# Tuning a minibinder against a Rhizobium winged helix-turn-helix protein

The target is a winged helix-turn-helix domain-containing protein from Rhizobium.

Target sequence: MSFDEKPVRIDVVPKFKLTVDHSAHAVWVDHPTGSKVLNLTRMEFKLVDCMARHPGRMYERDELIAYCCPESETLHRTIDSHMSNLRSELAAAGARCLLVTVWGSGYKLDIETGVYFVSPRG

Starting binder sequence: MSPEEKERLKEIGQMIQQNMDTDEGMELFAKVLKSHKKELKKLFKENGAEKDFKKLMKRYKKQQ

Here is the predicted structure of the unmutated complex.
């Protein structure tokens, strides 16, 4: 199989802002067409929180399991299911490009700027 | 399939997934689907993208 042509690469940074709110346990995306809260499980919130702390860093599945599920044996399929749900929520918010699956390796959050954290008070 | 061909199919699959909301991504999917459907589906599943494969197939069938 041969593919001689590729899409022209366009810089996609940074029309999005991502907020991880530890007070509300919520994540939302801001972009030119509006703001949308992502409908995430507790595990999906932890996965976004983990990746958002080091944007652009590729995380292997075992690494994500160790950070997010240290007390239980979590299968790669479980992480993949959570990431698929996260991708669907991002796509619904017009922000599919933020979650990159690096085939054969893992996942990364492809945003270098525009990540914000809201800490719980006290 | 040779190791080189399998690695190339992975690269193409990743491109399809990342660009699945574009005409270019759908065109690439349709091209690969014609000759490598079984292998492409397997690779999507192995990389946690089975739902994306189903969405691409739905769109592909709608366009026929």
């Amino acid at each position: 199989m041969s593919f001689d042509e590729k899409p022209v690469r366009i810089d996609v940074v940074p029309k999005f802002k991502l907020t991880v709110d530890h007070s509300a346990h919520a994540v939302w995306v801001d972009h030119p067409t509006g703001s949308k809260v992502l409908n995430l499980t507790r595990m999906e919130f932890k996965l976004v929180d983990c990746m958002a702390r080091h944007p652009g860093r590729m995380y292997e599945r075992d690494e994500l399991i160790a950070y997010c599920c240290p007390e239980s044996e979590t299968l790669h399929r479980t992480i993949d299911s959570h990431m698929s749900n996260l991708r669907s929520e991002l796509a619904a918010a017009g922000a599919r490009c933020l979650l990159v699956t690096v085939w054969g390796s893992g996942y990364k959050l492809d945003i270098e700027t525009g990540v914000y954290f809201v800490s719980p008070r006290g | 399939m040779s190791p080189e061909e399998k690695e190339r199919l992975k690269e193409i699959g990743q491109m399809i997934q990342q660009n699945m909301d574009t005409d270019e991504g759908m065109e690439l999917f349709a091209k690969v689907l014609k000759s490598h459907k079984k292998e492409l589906k397997k690779l999507f599943k192995e990389n946690g993208a089975e739902k994306d494969f189903k969405k691409l197939m739905k769109r592909y069938k709608k366009q026929q």

All structures and effects described here come from computation and interface scoring, not from experiment.

## The first two helices and the loop between them

Changing the binder's Ile12 to Gly is predicted to leave binding about the same. In helix 1, the isoleucine rests against the target's Phe3, whereas glycine keeps no lasting contact. That hydrophobic contact therefore seems to contribute little. The starting design remains the baseline, the design against which each mutant is compared.

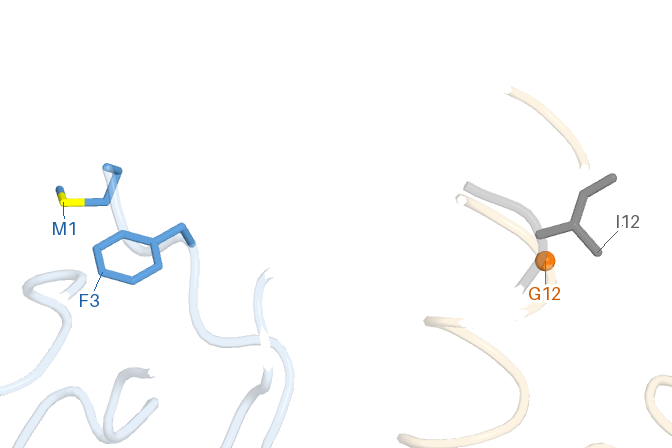
Ile12 to Gly near the target's Met1 and Phe3, with the old side chain in gray, the new residue in orange and target residues in blue. Here and below, any dashes link polar atoms that lie close in one sampled model; the text follows the consensus of the predictions, so the two can differ.

Gln14 to Lys, on the same helix, is predicted to weaken binding severely. The glutamine lies against the target's Trp103 and hydrogen bonds to its backbone; with lysine, the binder cannot be placed reliably. A longer, charged side chain probably cannot reproduce the fit of the neutral amide, and Gln14 stays.

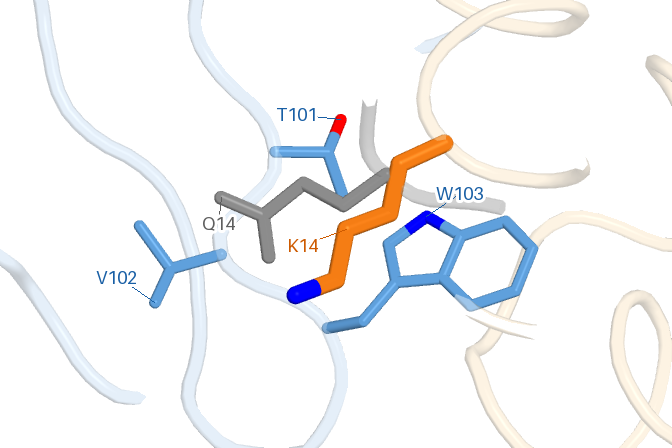
Gln14 to Lys, with the target's Thr101, Val102 and Trp103.

The Met20 to Tyr mutant is level with the baseline by the score. From the loop after helix 1, methionine contacts the target's Arg96. Tyrosine instead meets the target's Arg87 and Ser88, hydrogen bonding to the serine, while the binder shifts and its Gln17 and Gln18 pick up contacts. One arrangement appears to be traded for an equivalent one, and the change is not kept.

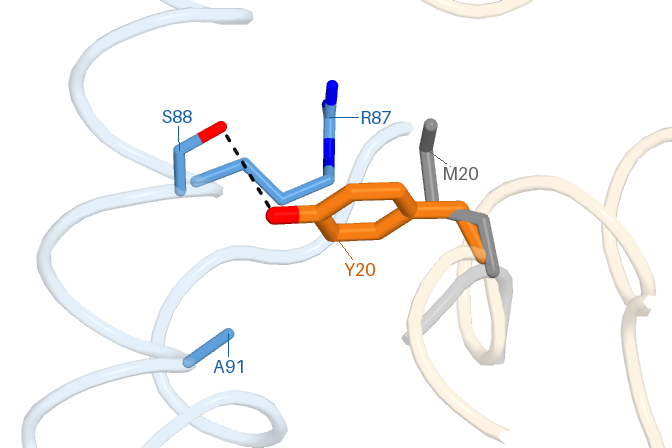
Met20 to Tyr beside the target's Arg87, Ser88 and Ala91, with the old binder overlaid on the new pose.

In helix 2, Lys31 to Trp is predicted to impair binding. Lysine only grazes the target's Phe3, while tryptophan lies against both Phe3 and Glu5, and the binder's Gln18 and Asn47 gain hydrogen bonds. However, the binder's Asp52 loses its salt bridge to the target's Arg87. That loss may outweigh the gains, so a mutant is worth inspecting well beyond the changed residue.

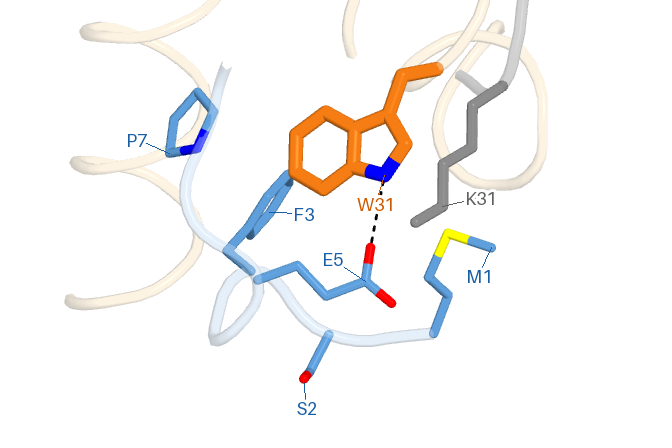
Lys31 to Trp, with target residues including Phe3, Glu5 and Pro7.

## Around the target's Arg87, Arg96 and Trp103

Replacing Asp52 with Gln gives a mutant that is far inferior by the score. This helix 3 aspartate forms salt bridges with the target's Arg87 and Arg96, and the mutant has no dependable bound arrangement. Glutamine can hydrogen bond but carries no charge, which suggests that the arginines favor a negative partner here.

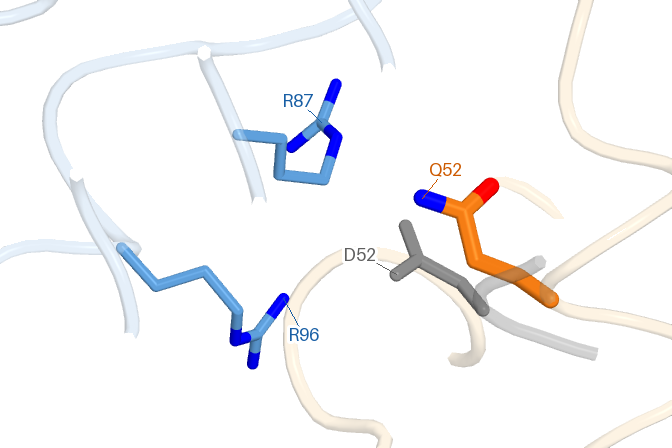
Asp52 to Gln, with the target's Arg87 and Arg96.

Gln17 to Asp, in helix 1, is predicted to weaken binding. Glutamine both touches the target's Trp103 and hydrogen bonds to it. Aspartate stays against Trp103 but exchanges that bond for a salt bridge and a backbone hydrogen bond to the target's Arg96. Perhaps the new charge adds too little because the binder's Asp52 already pairs with that arginine.

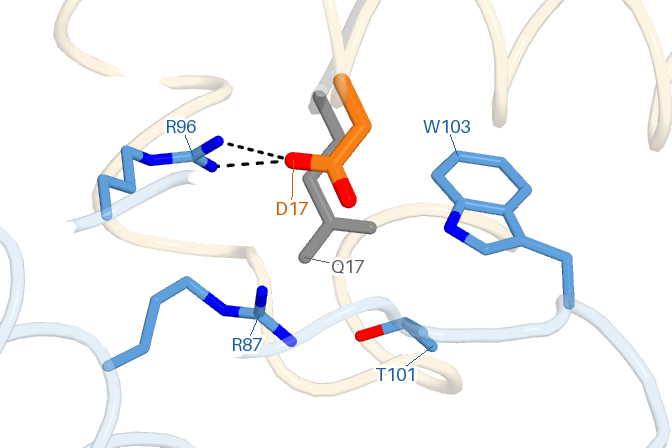
Gln17 to Asp among the target's Arg87, Arg96, Thr101 and Trp103.

Changing Gly13 to Val is predicted to impair binding greatly. The glycine, also in helix 1, sits just within reach of the target's Trp103, and the valine mutant yields no trustworthy complex. A plausible reading is that the absence of a side chain leaves room for the tryptophan ring, which branched valine would crowd.

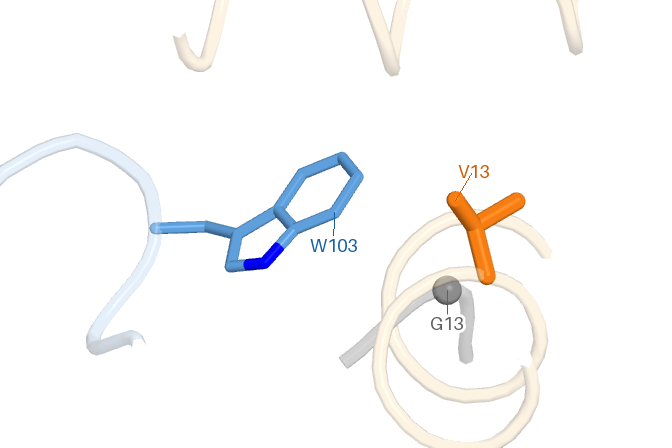
Gly13 to Val next to the target's Trp103.

With Lys55 changed to Ser, predicted binding is essentially unaltered. The helix 3 lysine puts a positive charge near the target's Arg96. Serine removes it and makes no regular contact, while the binder's Gln18 comes to rest on the target's Val100. The repulsion is probably mild, since a flexible lysine can turn toward solvent. The starting design is still the baseline.

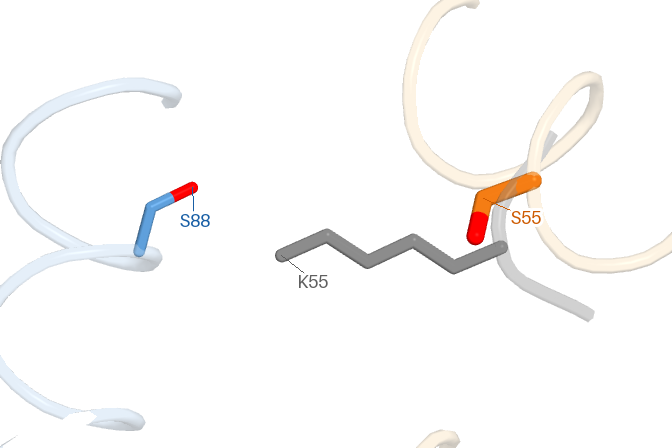
Lys55 to Ser, with the target's Ser88.

Ala49 to Asp, also in helix 3, is predicted to strengthen binding. Alanine has no consistent partner, but aspartate forms a salt bridge with the target's Arg87, hydrogen bonds to its Thr101 and Trp103, and sits against the threonine. Elsewhere, the backbones of the binder's Gln17 and Asn47 gain hydrogen bonds to the target's Arg96 and Arg61, respectively, and Gln17 loses its bond to Trp103.

The likely benefit is that one short carboxylate satisfies a positive charge and neighboring hydrogen bond donors together. Asp49 is carried into the new baseline.

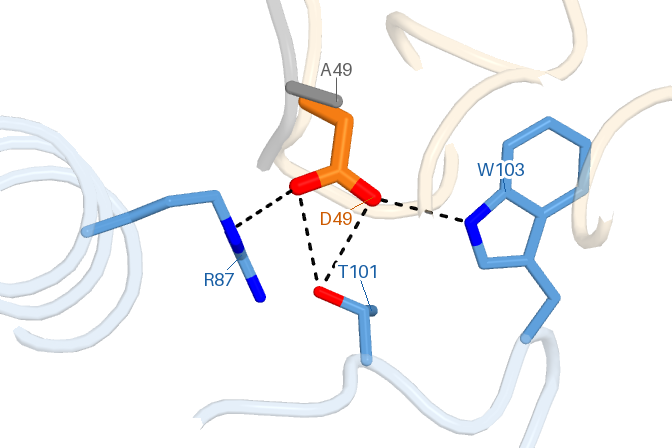
Ala49 to Asp, with the target's Arg87, Thr101 and Trp103.

## The three helices flanking the target's Trp103

On this baseline, Phe44 to Ile is predicted to weaken binding sharply. The helix 2 phenylalanine presses against the target's Trp103, and with isoleucine the binder's position becomes uncertain. Both side chains are hydrophobic, so the difference probably lies in the reach and flat shape of the aromatic ring.

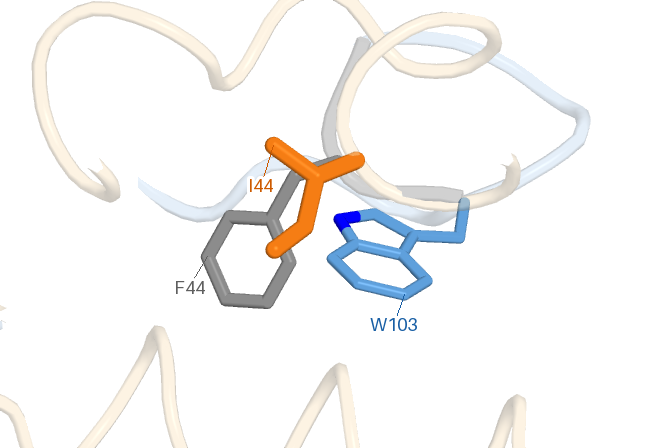
Phe44 to Ile beside the target's Trp103, with the mutant overlaid on the earlier design's pose.

The Lys10 to Phe mutant is superior by the score. Either side chain reaches from helix 1 to the target's Trp103, so the contacts alone do not explain the gain. A rigid aromatic ring may simply cover the tryptophan better than a flexible, charged chain does. Phe10 joins Asp49 in the baseline.

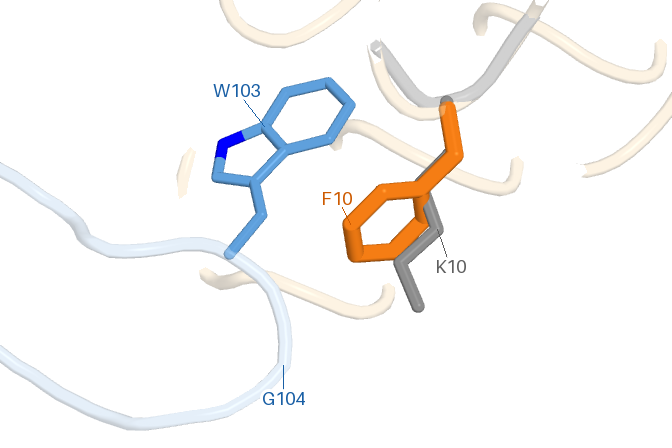
Lys10 to Phe near the target's Trp103 and Gly104, with the old binder superimposed on the new pose.

Lys54 to Glu makes no appreciable difference to predicted binding. Neither residue engages the target consistently from this spot in helix 3. Extra negative charge seems to be of little use without a partner within reach, and the baseline keeps Lys54.

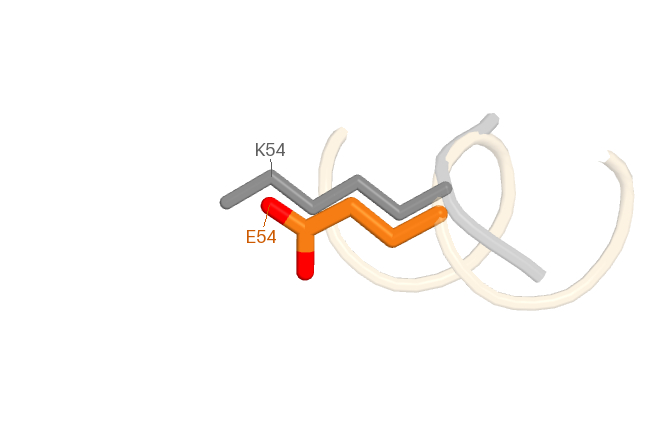
Lys54 to Glu, with no target residue near enough to be drawn.

Together, Gln17 to His and Ala30 to Lys are predicted to improve binding. Histidine retains the hydrogen bond from its backbone to the target's Arg96 and adds another to the same arginine. It also leans on the target's Arg87, where glutamine leans on Trp103. Next door, the binder's Gln18 gains a hydrogen bond to the backbone of the target's Cys97 and a contact with its Val100.

Position 30, in helix 2, has no lasting contact as either alanine or lysine. That makes histidine the likelier contributor, but neither change is tested alone. Both enter the baseline, alongside Phe10 and Asp49.

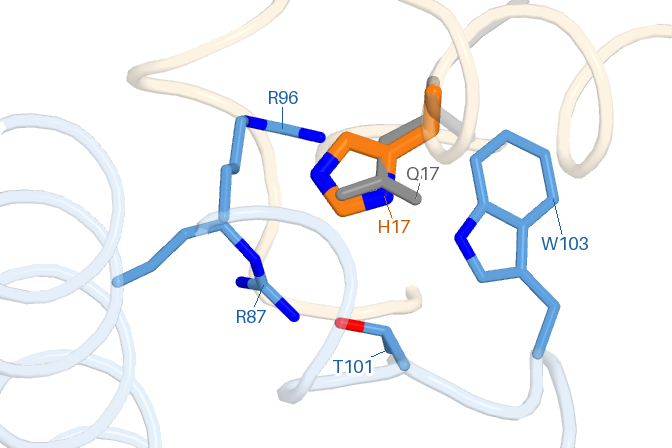
Gln17 to His, with the target's Arg87, Arg96, Thr101 and Trp103.

## Around the turn from helix 2 to helix 3

Gly48 to Tyr is predicted to impair binding severely. The loop glycine lies at the edge of contact with the target's Arg61, Asp80 and Tyr107, and no convincing complex emerges with tyrosine. There may be no room for a ring, or the turn may need backbone angles that only glycine adopts easily.

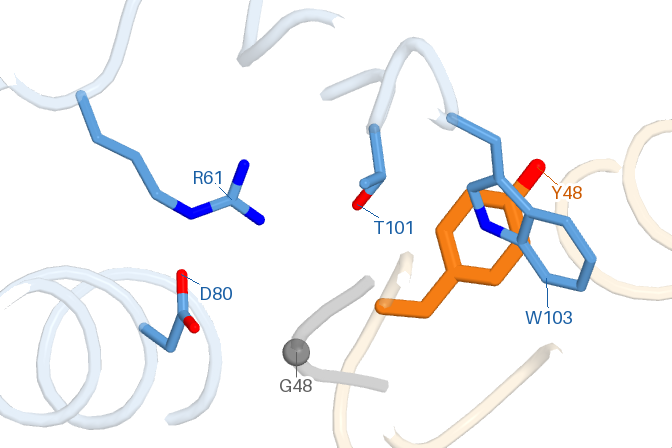
Gly48 to Tyr near the target's Arg61, Asp80, Thr101 and Trp103, with the mutant superimposed on the earlier design's pose.

Changing Phe44 to His leaves the design inferior by the score. Histidine, like phenylalanine, lies against the target's Trp103, and the binder's His17 now touches that residue too. The setback is milder than that of isoleucine on an earlier baseline. Both results fit a preference for a flat ring, with the larger, less polar phenylalanine the better match.

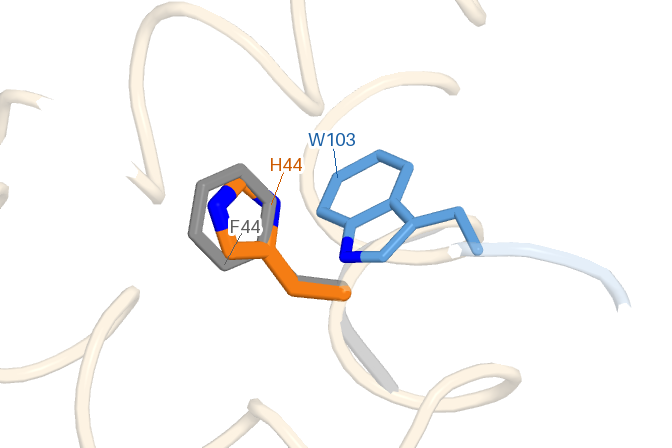
Phe44 to His beside the target's Trp103, with the old binder aligned to the new pose.

Pairing Phe10 to Lys with Asp49 to Glu is predicted to weaken binding. The restored lysine still touches the target's Trp103. Glutamate keeps the salt bridge to the target's Arg87 and the contacts with its Thr101, but lacks the hydrogen bond to Trp103. The binder also shifts, giving its His17 and Gln18 new contacts.

The longer acid may fit less neatly, but this mutant also undoes an earlier gain at position 10, so the effect of glutamate itself remains uncertain. Neither change is kept.

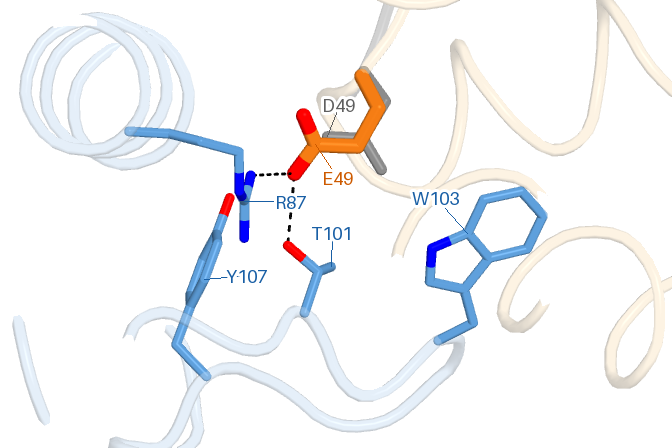
Asp49 to Glu, with the target's Arg87, Thr101, Trp103 and Tyr107.

Asp49 to Asn, on its own, is far inferior by the score. Asparagine is almost the same size as aspartate, yet it loses the salt bridge to the target's Arg87 along with the hydrogen bonds, and only brushes the target's Thr101, Trp103 and Tyr107. The binder's His17 trades its bonds to the target's Arg96 for bonds to Arg87 and Trp103, and the binder's Gln18 lets go of the target's Cys97. Because the shape changes so little, the negative charge is probably what organizes this network.

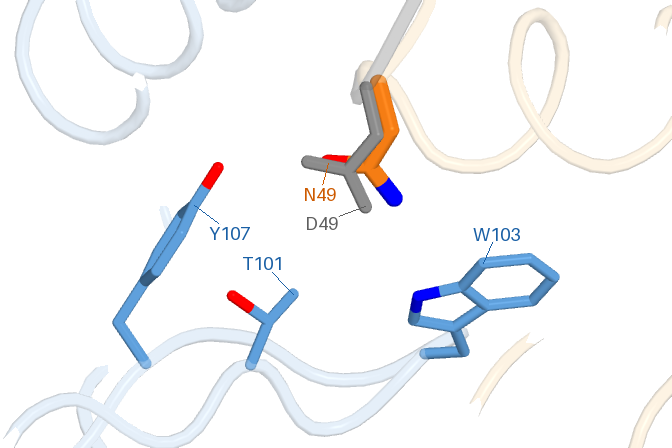
Asp49 to Asn near the target's Thr101, Trp103 and Tyr107, with the old binder overlaid on the new pose.

The mutant combining Gly48 to Ala and Lys51 to Asn is predicted to weaken binding greatly. Alanine, like glycine, makes only glancing contacts, here with the target's Arg61, Asp80 and Trp103. Asparagine loses the lysine's faint contact with the target's Ser84. Farther away, the binder's His17 and Gln18 again give up their hydrogen bonds to the target's Arg96 and Cys97.

Taken with the tyrosine result, this suggests that even a methyl group at position 48 disturbs the turn, although the change at position 51 could share the blame. The baseline stands.

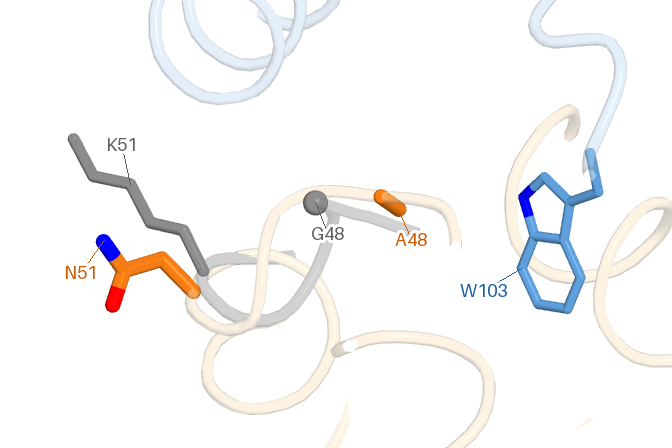
Gly48 to Ala and Lys51 to Asn, with the target's Trp103 and the old binder aligned to the new pose.

## The interface as a whole

The best design carries Lys10 to Phe, Gln17 to His, Ala30 to Lys and Ala49 to Asp. It is far superior to the starting design by the score, and its interface is predicted with confidence.

Final binder sequence: MSPEEKERLFEIGQMIHQNMDTDEGMELFKKVLKSHKKELKKLFKENGDEKDFKKLMKRYKKQQ

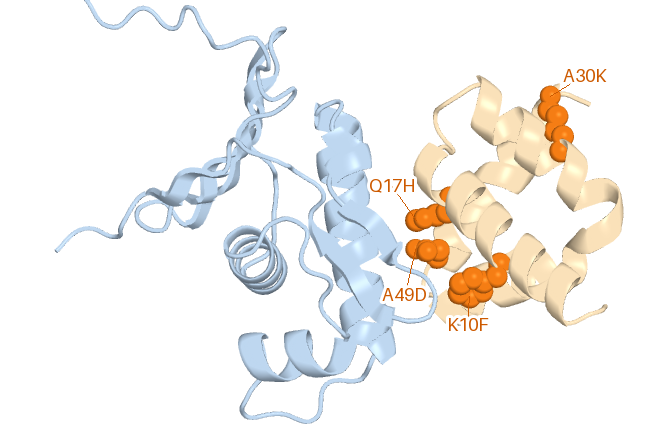
The whole final complex, with the target in pale blue, the binder in pale orange and the side chains that differ from the start as orange spheres.

The predictions favor a binder that surrounds the target's Trp103. The binder's Phe10, Gln14, Leu43, Phe44 and Asn47 all lie against it. Phenylalanine is the best of the residues tried at positions 10 and 44, while Gln14 and Asn47 add hydrogen bonds to the target's backbone at Trp103 and Gly104.

They also favor acids placed directly against the target's arginines: the binder's Asp49 at Arg87, where it can reach Thr101 and Trp103 as well, and its Asp52 at Arg96. The binder's His17, introduced together with Lys30, contacts both arginines, and its Gln18 and Met20 extend the interface around the target's Arg96, Cys97 and Val100.

The predictions disfavor neutralizing either acid, replacing Phe44 with isoleucine or histidine, and adding bulk at the binder's Gly13 or Gly48. They also count against lysine at binder position 14, aspartate at 17 and tryptophan at 31. The changes tried at positions 12, 20, 54 and 55 matter little, which suggests that predicted binding rests mainly on a close fit around the tryptophan and well-placed negative charge beside it.